# Changing a minibinder against a Salmonella peptidase C39 protein

The target is the peptidase C39 domain-containing protein from Salmonella enterica I.

Target sequence: MTRAAPDVEEVLSERALSQWAQAISYVAGHYRVACSPGSIQANAPWFRGKSRTTALTQLARQAGLSFHAPDIDKTAFSQWRLPLVVELRDGQLLVIEHVNGEDAVDVFVIEEEGQRNRLTLSELLPEILYVAALRPLSALKDSRVDRYISRFKPDWMRELVLQDIRPYLPGRRLSD

Starting binder: MSDAKRRGREFIAELKASDDPKEREIADFLEEFLNETPDEELMEEALFLENLFEANQIAKAIYQLSIVIEEAYRAQQ

A model of the two together, with the target as the first chain:
């Protein structure tokens, strides 16, 4: 049965939430973010009934990660942006970890024991249905954050960014 | 070496031509970013901005600029 492309309002199945919890924990490990994979996995069912974006954003935050779903046709699979989590048409999750030359990527397959494979990127691309970028929230403690925020001239830009990052900046002072 | 900045400014010019006032204000920020960031640090700083923000209108524009910069650097190899 062919699964429809994920819509923004898609509600993830319990199995899909469990697999995403594994992927999120795996990426947290890549960045050496302290998190409890067992807690993330145990909390995944709590997000049943929530939209895909809400559920994944909240799961990622529990692992100390931000969540972003770039457009597939605008996603660059360069080493600078890896790891990236991809969901294939059959529901399989992969973490793309390395670029090897022009058209090969190393992936970690999200399954019970997980395994690493080398795949051909050009053959993989048509099978990708969803891409997620997961990054450490600790990057918000970098001193450059204040510098860039102070450059937002209109209040709406500053407020939009601060709405997203302020909860993750305890004890931090932003430039006025 | 400034091919990345030239291509980045071309993207920003398209954003300045937008009929959305918010996109034009985002373009002003990105232009300042390009002007103030040394060429040697451009790709690293662009990636830092890309990773700093979540999915919003600013983050999408930063992401697009980062792609333009990266493509310029790859074309020089």
């Amino acid at each position: 049965m062919t699964r429809a492309a994920p819509d923004v309002e898609e509600v993830l199945s319990e199995r899909a939430l469990s697999q995403w919890a594994q992927a999120i924990s795996y990426v947290a490990g890549h960045y050496r973010v302290a998190c409890s994979p067992g807690s993330i996995q145990a909390n995944a069912p709590w997000f049943r009934g929530k939209s895909r974006t809400t559920a994944l954003t909240q799961l990622a935050r529990q692992a100390g990660l931000s969540f972003h779903a770039p457009d597939i046709d605008k996603t660059a699979f360069s080493q600078w942006r890896l790891p990236l989590v991809v969901e294939l048409r059959d529901g399989q999750l992969l973490v793309i970890e390395h670029v090897n030359g022009e058209d090969a990527v190393d992936v970690f397959v999200i399954e019970e024991e997980g395994q690493r494979n080398r795949l051909t990127l050009s053959e993989l691309l048509p099978e990708i249905l969803y891409v997620a970028a997961l990054r450490p929230l600790s990057a918000l403690k970098d001193s450059r954050v204040d510098r860039y925020i102070s450059r937002f001239k209109p209040d709406w830009m500053r407020e939009l960014v601060l709405q997203d990052i302020r909860p993750y900046l305890p004890g931090r002072r932003l430039s006025d | 070496m400034s091919d990345a900045k030239r291509r980045g400014r071309e993207f920003i010019a398209e954003l300045k031509a937008s009929d959305d006032p918010k996109e034009r204000e985002i373009a002003d920020f990105l232009e300042e970013f390009l002007n103030e960031t040394p060429d040697e640090e451009l790709m690293e700083e662009a990636l830092f901005l890309e990773n700093l923000f979540e999915a919003n209108q600013i983050a999408k524009a930063i992401y697009q600029l980062s792609i333009v910069i990266e493509e310029a650097y790859r074309a020089q190899q």

Every structure and binding outcome here comes from computation rather than experiment.

## Charged contacts along the helices and loop

The starting binder is the first template, and the first mutant is E45S/I67V. Binder Glu45 forms salt bridges with target Arg144 and Arg147 and hydrogen-bonds to Tyr148, while binder Ile67 rests against target Ala76 and Arg81. Our model estimates that E45S/I67V greatly diminishes binding, so the template stays. No reliable complex emerges. Serine is short and uncharged, making lost salt bridges a likely cause, though the smaller valine may contribute.

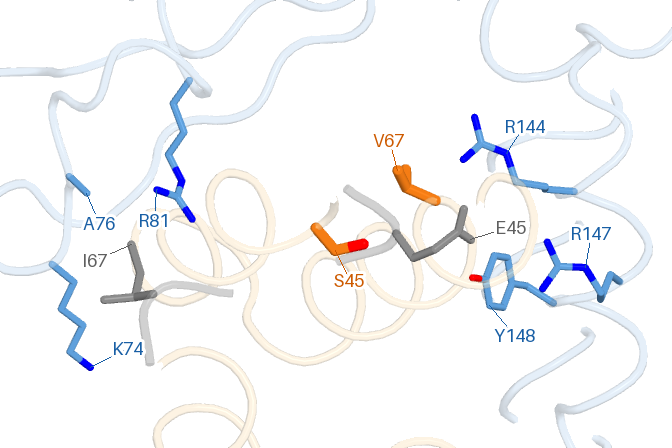
E45S/I67V is laid onto the template's pose near target Ala76, Arg81, Arg144 and Tyr148, with old side chains gray, new ones orange and target residues blue. Only one of the repeated predictions is pictured each time, with dashes for its possible hydrogen bonds; only those that persist from model to model count as bonds in the text.

In E25D/E54N, binder Glu25 starts against target Pro154 and Trp156. Binder Glu54 pairs with target Arg61 but also lies near the negative Asp164. The predicted outcome is a gain in binding, and this mutant becomes the template. Binder Asp25 keeps the old contacts, and Asn54 makes a backbone hydrogen bond with target Asp164. Relief of charge repulsion is a plausible reason, although neither change is tested alone and contacts also shift elsewhere.

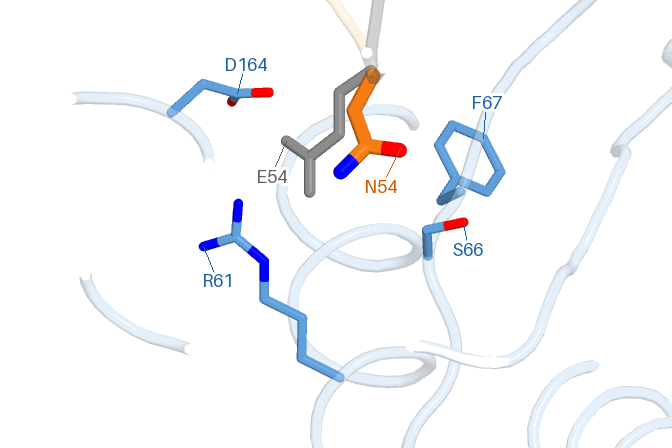
E54N is shown with target Arg61, Ser66, Phe67 and Asp164.

E45G/E70R replaces binder Glu45, still paired with target Arg144, and binder Glu70, which contacts target Ser78 and Trp80 and pairs with Arg81. It is a large predicted loss for binding and is dropped. The model cannot place the binder with confidence. Glycine removes a side chain and tends to loosen helices, while arginine brings positive charge toward target Arg81; either could be responsible.

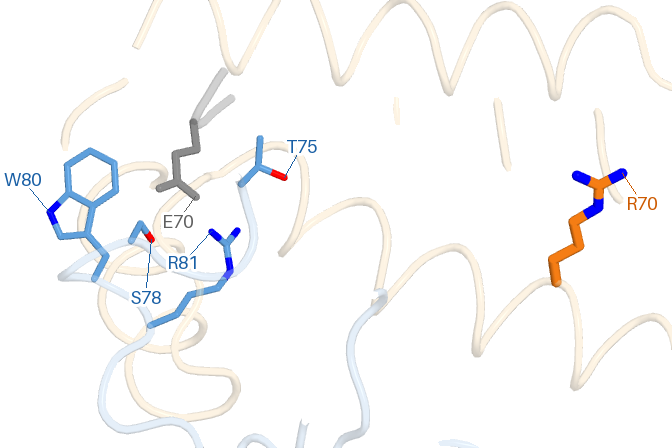
E70R is overlaid on the template's pose beside target Ser78, Trp80 and Arg81.

E44D/Y63K alters two lightly engaged residues: binder Glu44 grazes target Arg144, and binder Tyr63 brushes target Asp71, Ala76 and Arg81. Incorporating E44D/Y63K is expected to reduce affinity sharply, so the template stands. There is no dependable pose, and such faint contacts do not explain the loss.

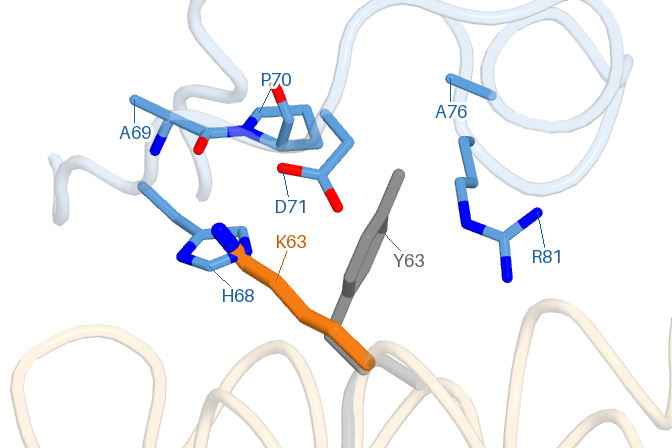
Y63K is laid onto the template's pose near target His68, Asp71, Ala76 and Arg81.

## The aromatic surfaces

F29R/F53Y changes two binder rings. Phe29 lies against target Tyr148, Arg151, Phe152 and Met157, and binder Phe53 meets target Phe152 and Val161. Should F29R/F53Y be adopted, the target is predicted to be held far more weakly, so it is set aside. No convincing complex forms. This largely nonpolar patch probably accommodates a charge or hydroxyl poorly, and target Arg151 may repel the new arginine.

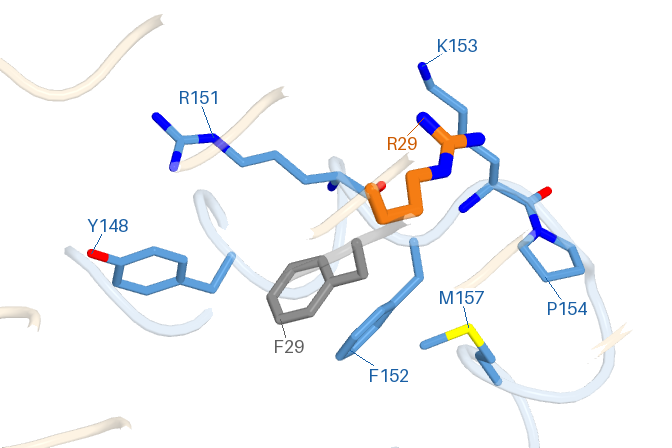
F29R is overlaid on the template's pose among target Tyr148, Arg151, Phe152 and Met157.

K22V/M43L replaces binder Lys22, which lies on target Trp156, and binder Met43, which lies on target Trp80. Our model estimates that the pair strongly diminishes binding, and neither change is kept. The binder's placement becomes uncertain. Long, flexible side chains can drape over a tryptophan ring, which shorter, branched ones may fail to do.

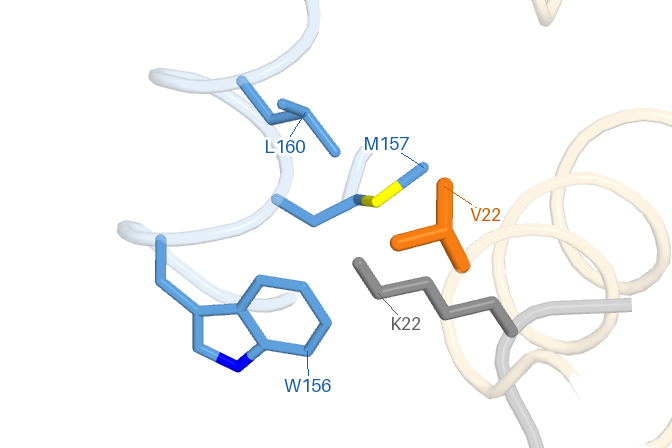
K22V is shown with target Trp156, Met157 and Leu160.

## Around the binder's central loop

In E50Q/N51D, binder Glu50 begins in a salt bridge with target Arg81, and binder Asn51 leans on target Arg135. The computed outcome is a large loss of binding, leaving the template unchanged. No trustworthy pose is available. Net charge is preserved but moves by one residue, so its exact position may matter.

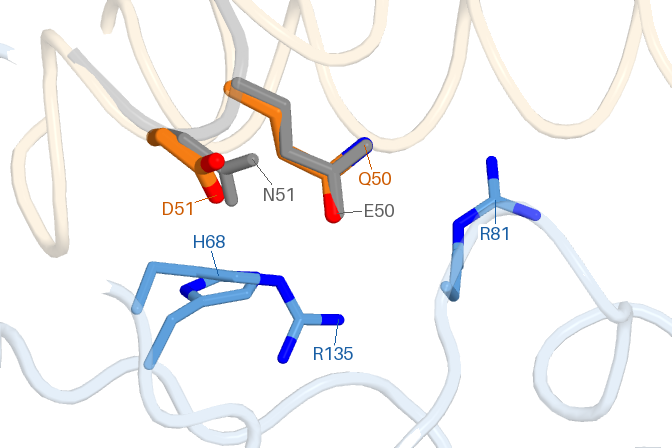
E50Q/N51D is laid onto the template's pose near target His68, Arg81 and Arg135.

A55D/Q64K changes binder Ala55 in the loop and Gln64 in helix 4, neither of which touches the target consistently. It is a predicted gain for binding and becomes the template, which retains E25D/E54N. Binder Asp55 only grazes target His68, and binder Lys64 finds no lasting partner, so the contacts leave this gain unexplained.

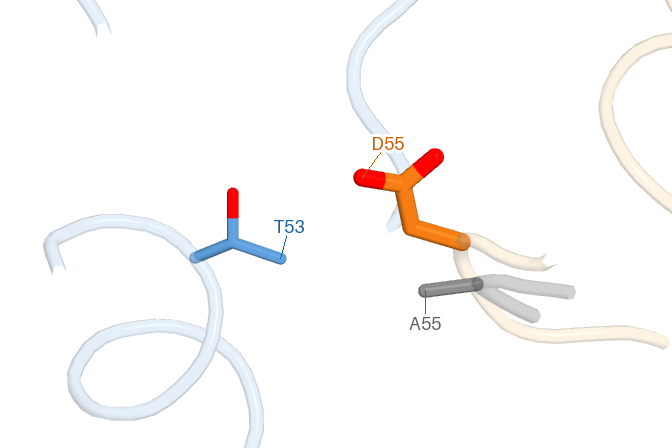
A55D is shown with target Thr53.

K22R/N56Q replaces binder Lys22, on target Trp156, and binder Asn56, which touches target Leu160 and hydrogen-bonds to Asp164. Incorporating the pair is predicted to reduce affinity, so it is not carried forward. Binder Arg22 still meets the tryptophan, while Gln56 switches to target Thr53 and the backbone of Phe67. Binder Glu50 also trades target Arg81 for Arg135. The cost could lie in the arginine or in this rearrangement.

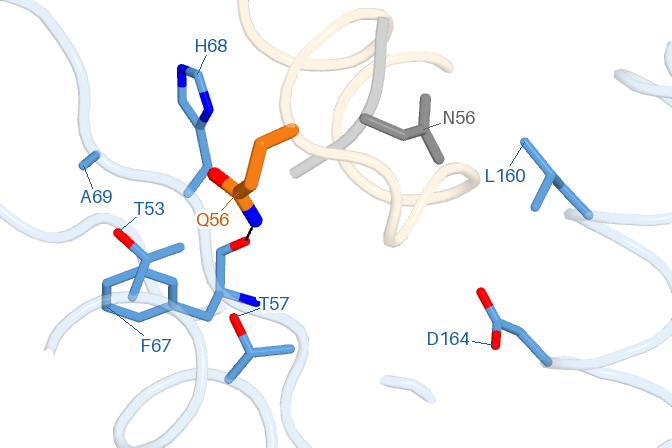
N56Q is shown with target Thr53, Phe67, Leu160 and Asp164.

K22R/N51G combines the same change beside target Trp156 with removal of the binder Asn51 side chain, which rests on target Arg135. Should it be adopted, the target is expected to be held more weakly, so the template stays. Binder Arg22 keeps the tryptophan contact, and Gly51 scarcely reaches target Arg135. K22R is common to this loss and the previous one, which makes it a suspect without isolating it.

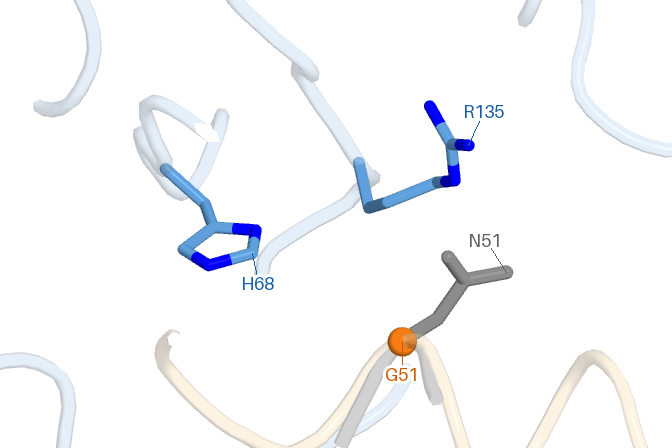
N51G is shown with target His68 and Arg135.

## The target helix bearing Arg144 and Tyr148

E45L/D55L replaces binder Glu45, partnered with target Arg144 and Tyr148, and binder Asp55, which brushes target His68. Our model estimates that it greatly diminishes binding, and it is discarded. No reliable pose results. Serine, glycine and leucine at binder position 45 have all accompanied large predicted losses, suggesting that the carboxylate matters, though each came with a second change.

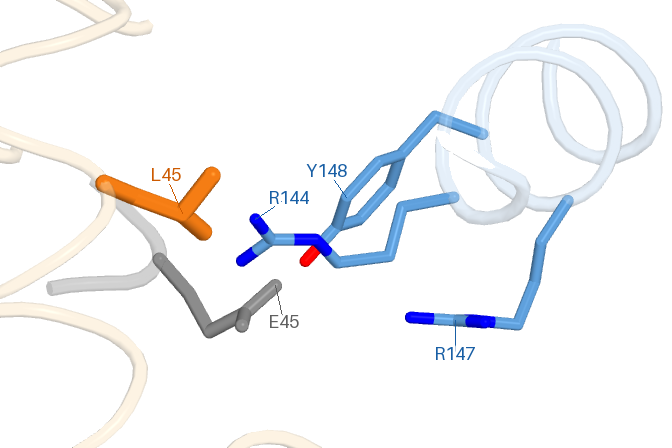
E45L is overlaid on the template's pose beside target Arg144, Arg147 and Tyr148.

In F29L/L49A, binder Phe29 starts against target Arg151, Phe152 and Met157, and binder Leu49 against target Tyr148. The modelled outcome is a severe loss of binding, so the template is retained. The binder has no well-defined placement. Both replacements are nonpolar but smaller, which suggests that this surface needs enough bulk as well as hydrophobic character.

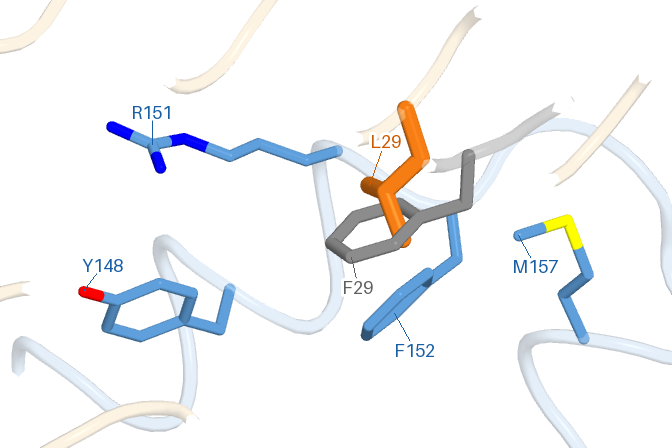
F29L is shown with target Tyr148, Arg151, Phe152 and Met157.

E32A/F48Y alters binder Glu32, which touches target Arg151, and binder Phe48, which sits against target Asp142, Arg144 and Tyr148. It is a large predicted loss for binding and is not kept. Binder Ala32 loses steady contact. Binder Tyr48 stays against target Arg144 and Tyr148 and hydrogen-bonds to the backbone of Ala139. That bond may not repay the cost of taking a hydroxyl out of water, or the missing glutamate may be to blame.

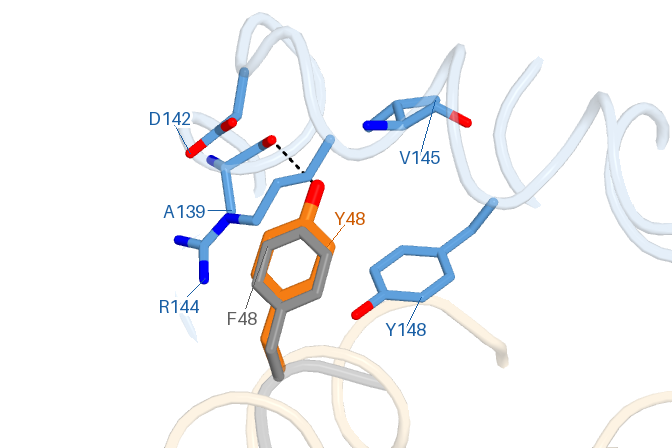
F48Y is shown with target Ala139, Asp142, Arg144 and Tyr148.

## Target Arg81 and the neighboring strands

L47I/E70D makes two conservative changes. Binder Leu47 touches target Trp80 and Arg81, while binder Glu70 touches Trp80, pairs with Arg81 and hydrogen-bonds to Ser78 on the target. Incorporating L47I/E70D is expected to reduce affinity greatly, and the template stands. Binder Ile47 keeps both contacts, but Asp70 retains only the hydrogen bond. Aspartate is probably too short for the salt bridge, though isoleucine's branching could also strain the helix.

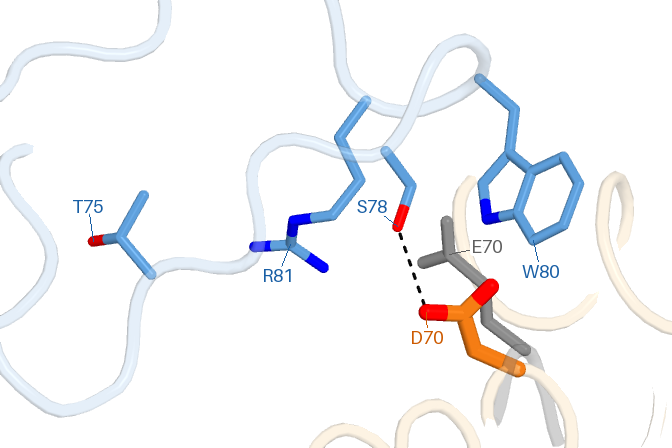
E70D is shown with target Ser78, Trp80 and Arg81.

N51G/N56Q replaces binder Asn51, against target Arg135, and binder Asn56, against target Leu160 and Asp164. Should it be adopted, the target is predicted to be held far more tightly, and it becomes the template. Binder Gln56 meets target Thr53 and His68 and hydrogen-bonds to the backbones of Phe67 and Ala69. Binder Gly51 lightly touches target Ser66 and Arg135 through Ser138, while binder Glu50 gains contact with target His68 and a salt bridge with Arg135.

Both changes appeared earlier in weaker predicted binders, each alongside K22R. The arginine may have masked their benefit, or glycine may make room for the longer glutamine to settle against the target backbone. These mutants cannot separate the two explanations.

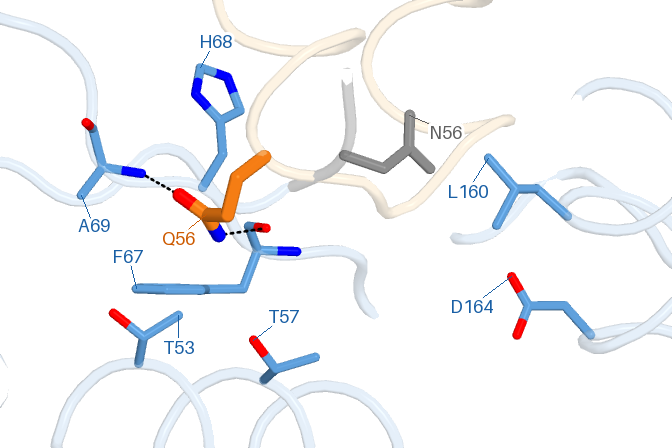
N56Q is shown with target Thr53, Phe67, His68 and Ala69.

## The whole interface

The best design carries E25D/N51G/E54N/A55D/N56Q/Q64K. It has a confidently modelled interface and is predicted to bind far better than the starting binder.

Final sequence: MSDAKRRGREFIAELKASDDPKERDIADFLEEFLNETPDEELMEEALFLEGLFNDQQIAKAIYKLSIVIEEAYRAQQ

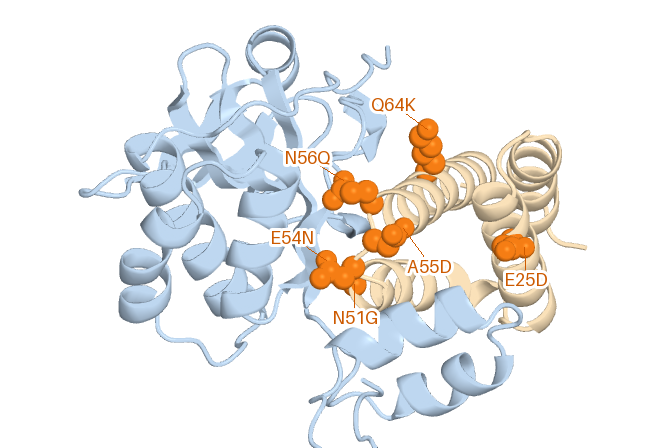
The final complex shows the target in pale blue and the binder in pale orange, with side chains that differ from the start as orange spheres.

The predictions favor a bulky nonpolar core: binder Phe29, Phe48, Leu49, Leu52 and Phe53 cover target Val145, Tyr148, Phe152, Met157 and Val161. They also favor keeping binder Lys22 and Met43 against target Trp156 and Trp80. Glutamates at binder positions 45, 50 and 70 supply the charge and reach to pair with target Arg144, Arg135 and Arg81, respectively. Around the binder loop, the favored combination is a neutral Asn54, a tiny Gly51 and a Gln56 that reaches the target backbone.

The predictions disfavor mutants that shrink the core or make it polar, remove or shorten those glutamates, or put lysine in place of binder Tyr63, which ends up against target His68, Pro70 and Arg81. Because changes always came in pairs, each single-position preference remains an inference.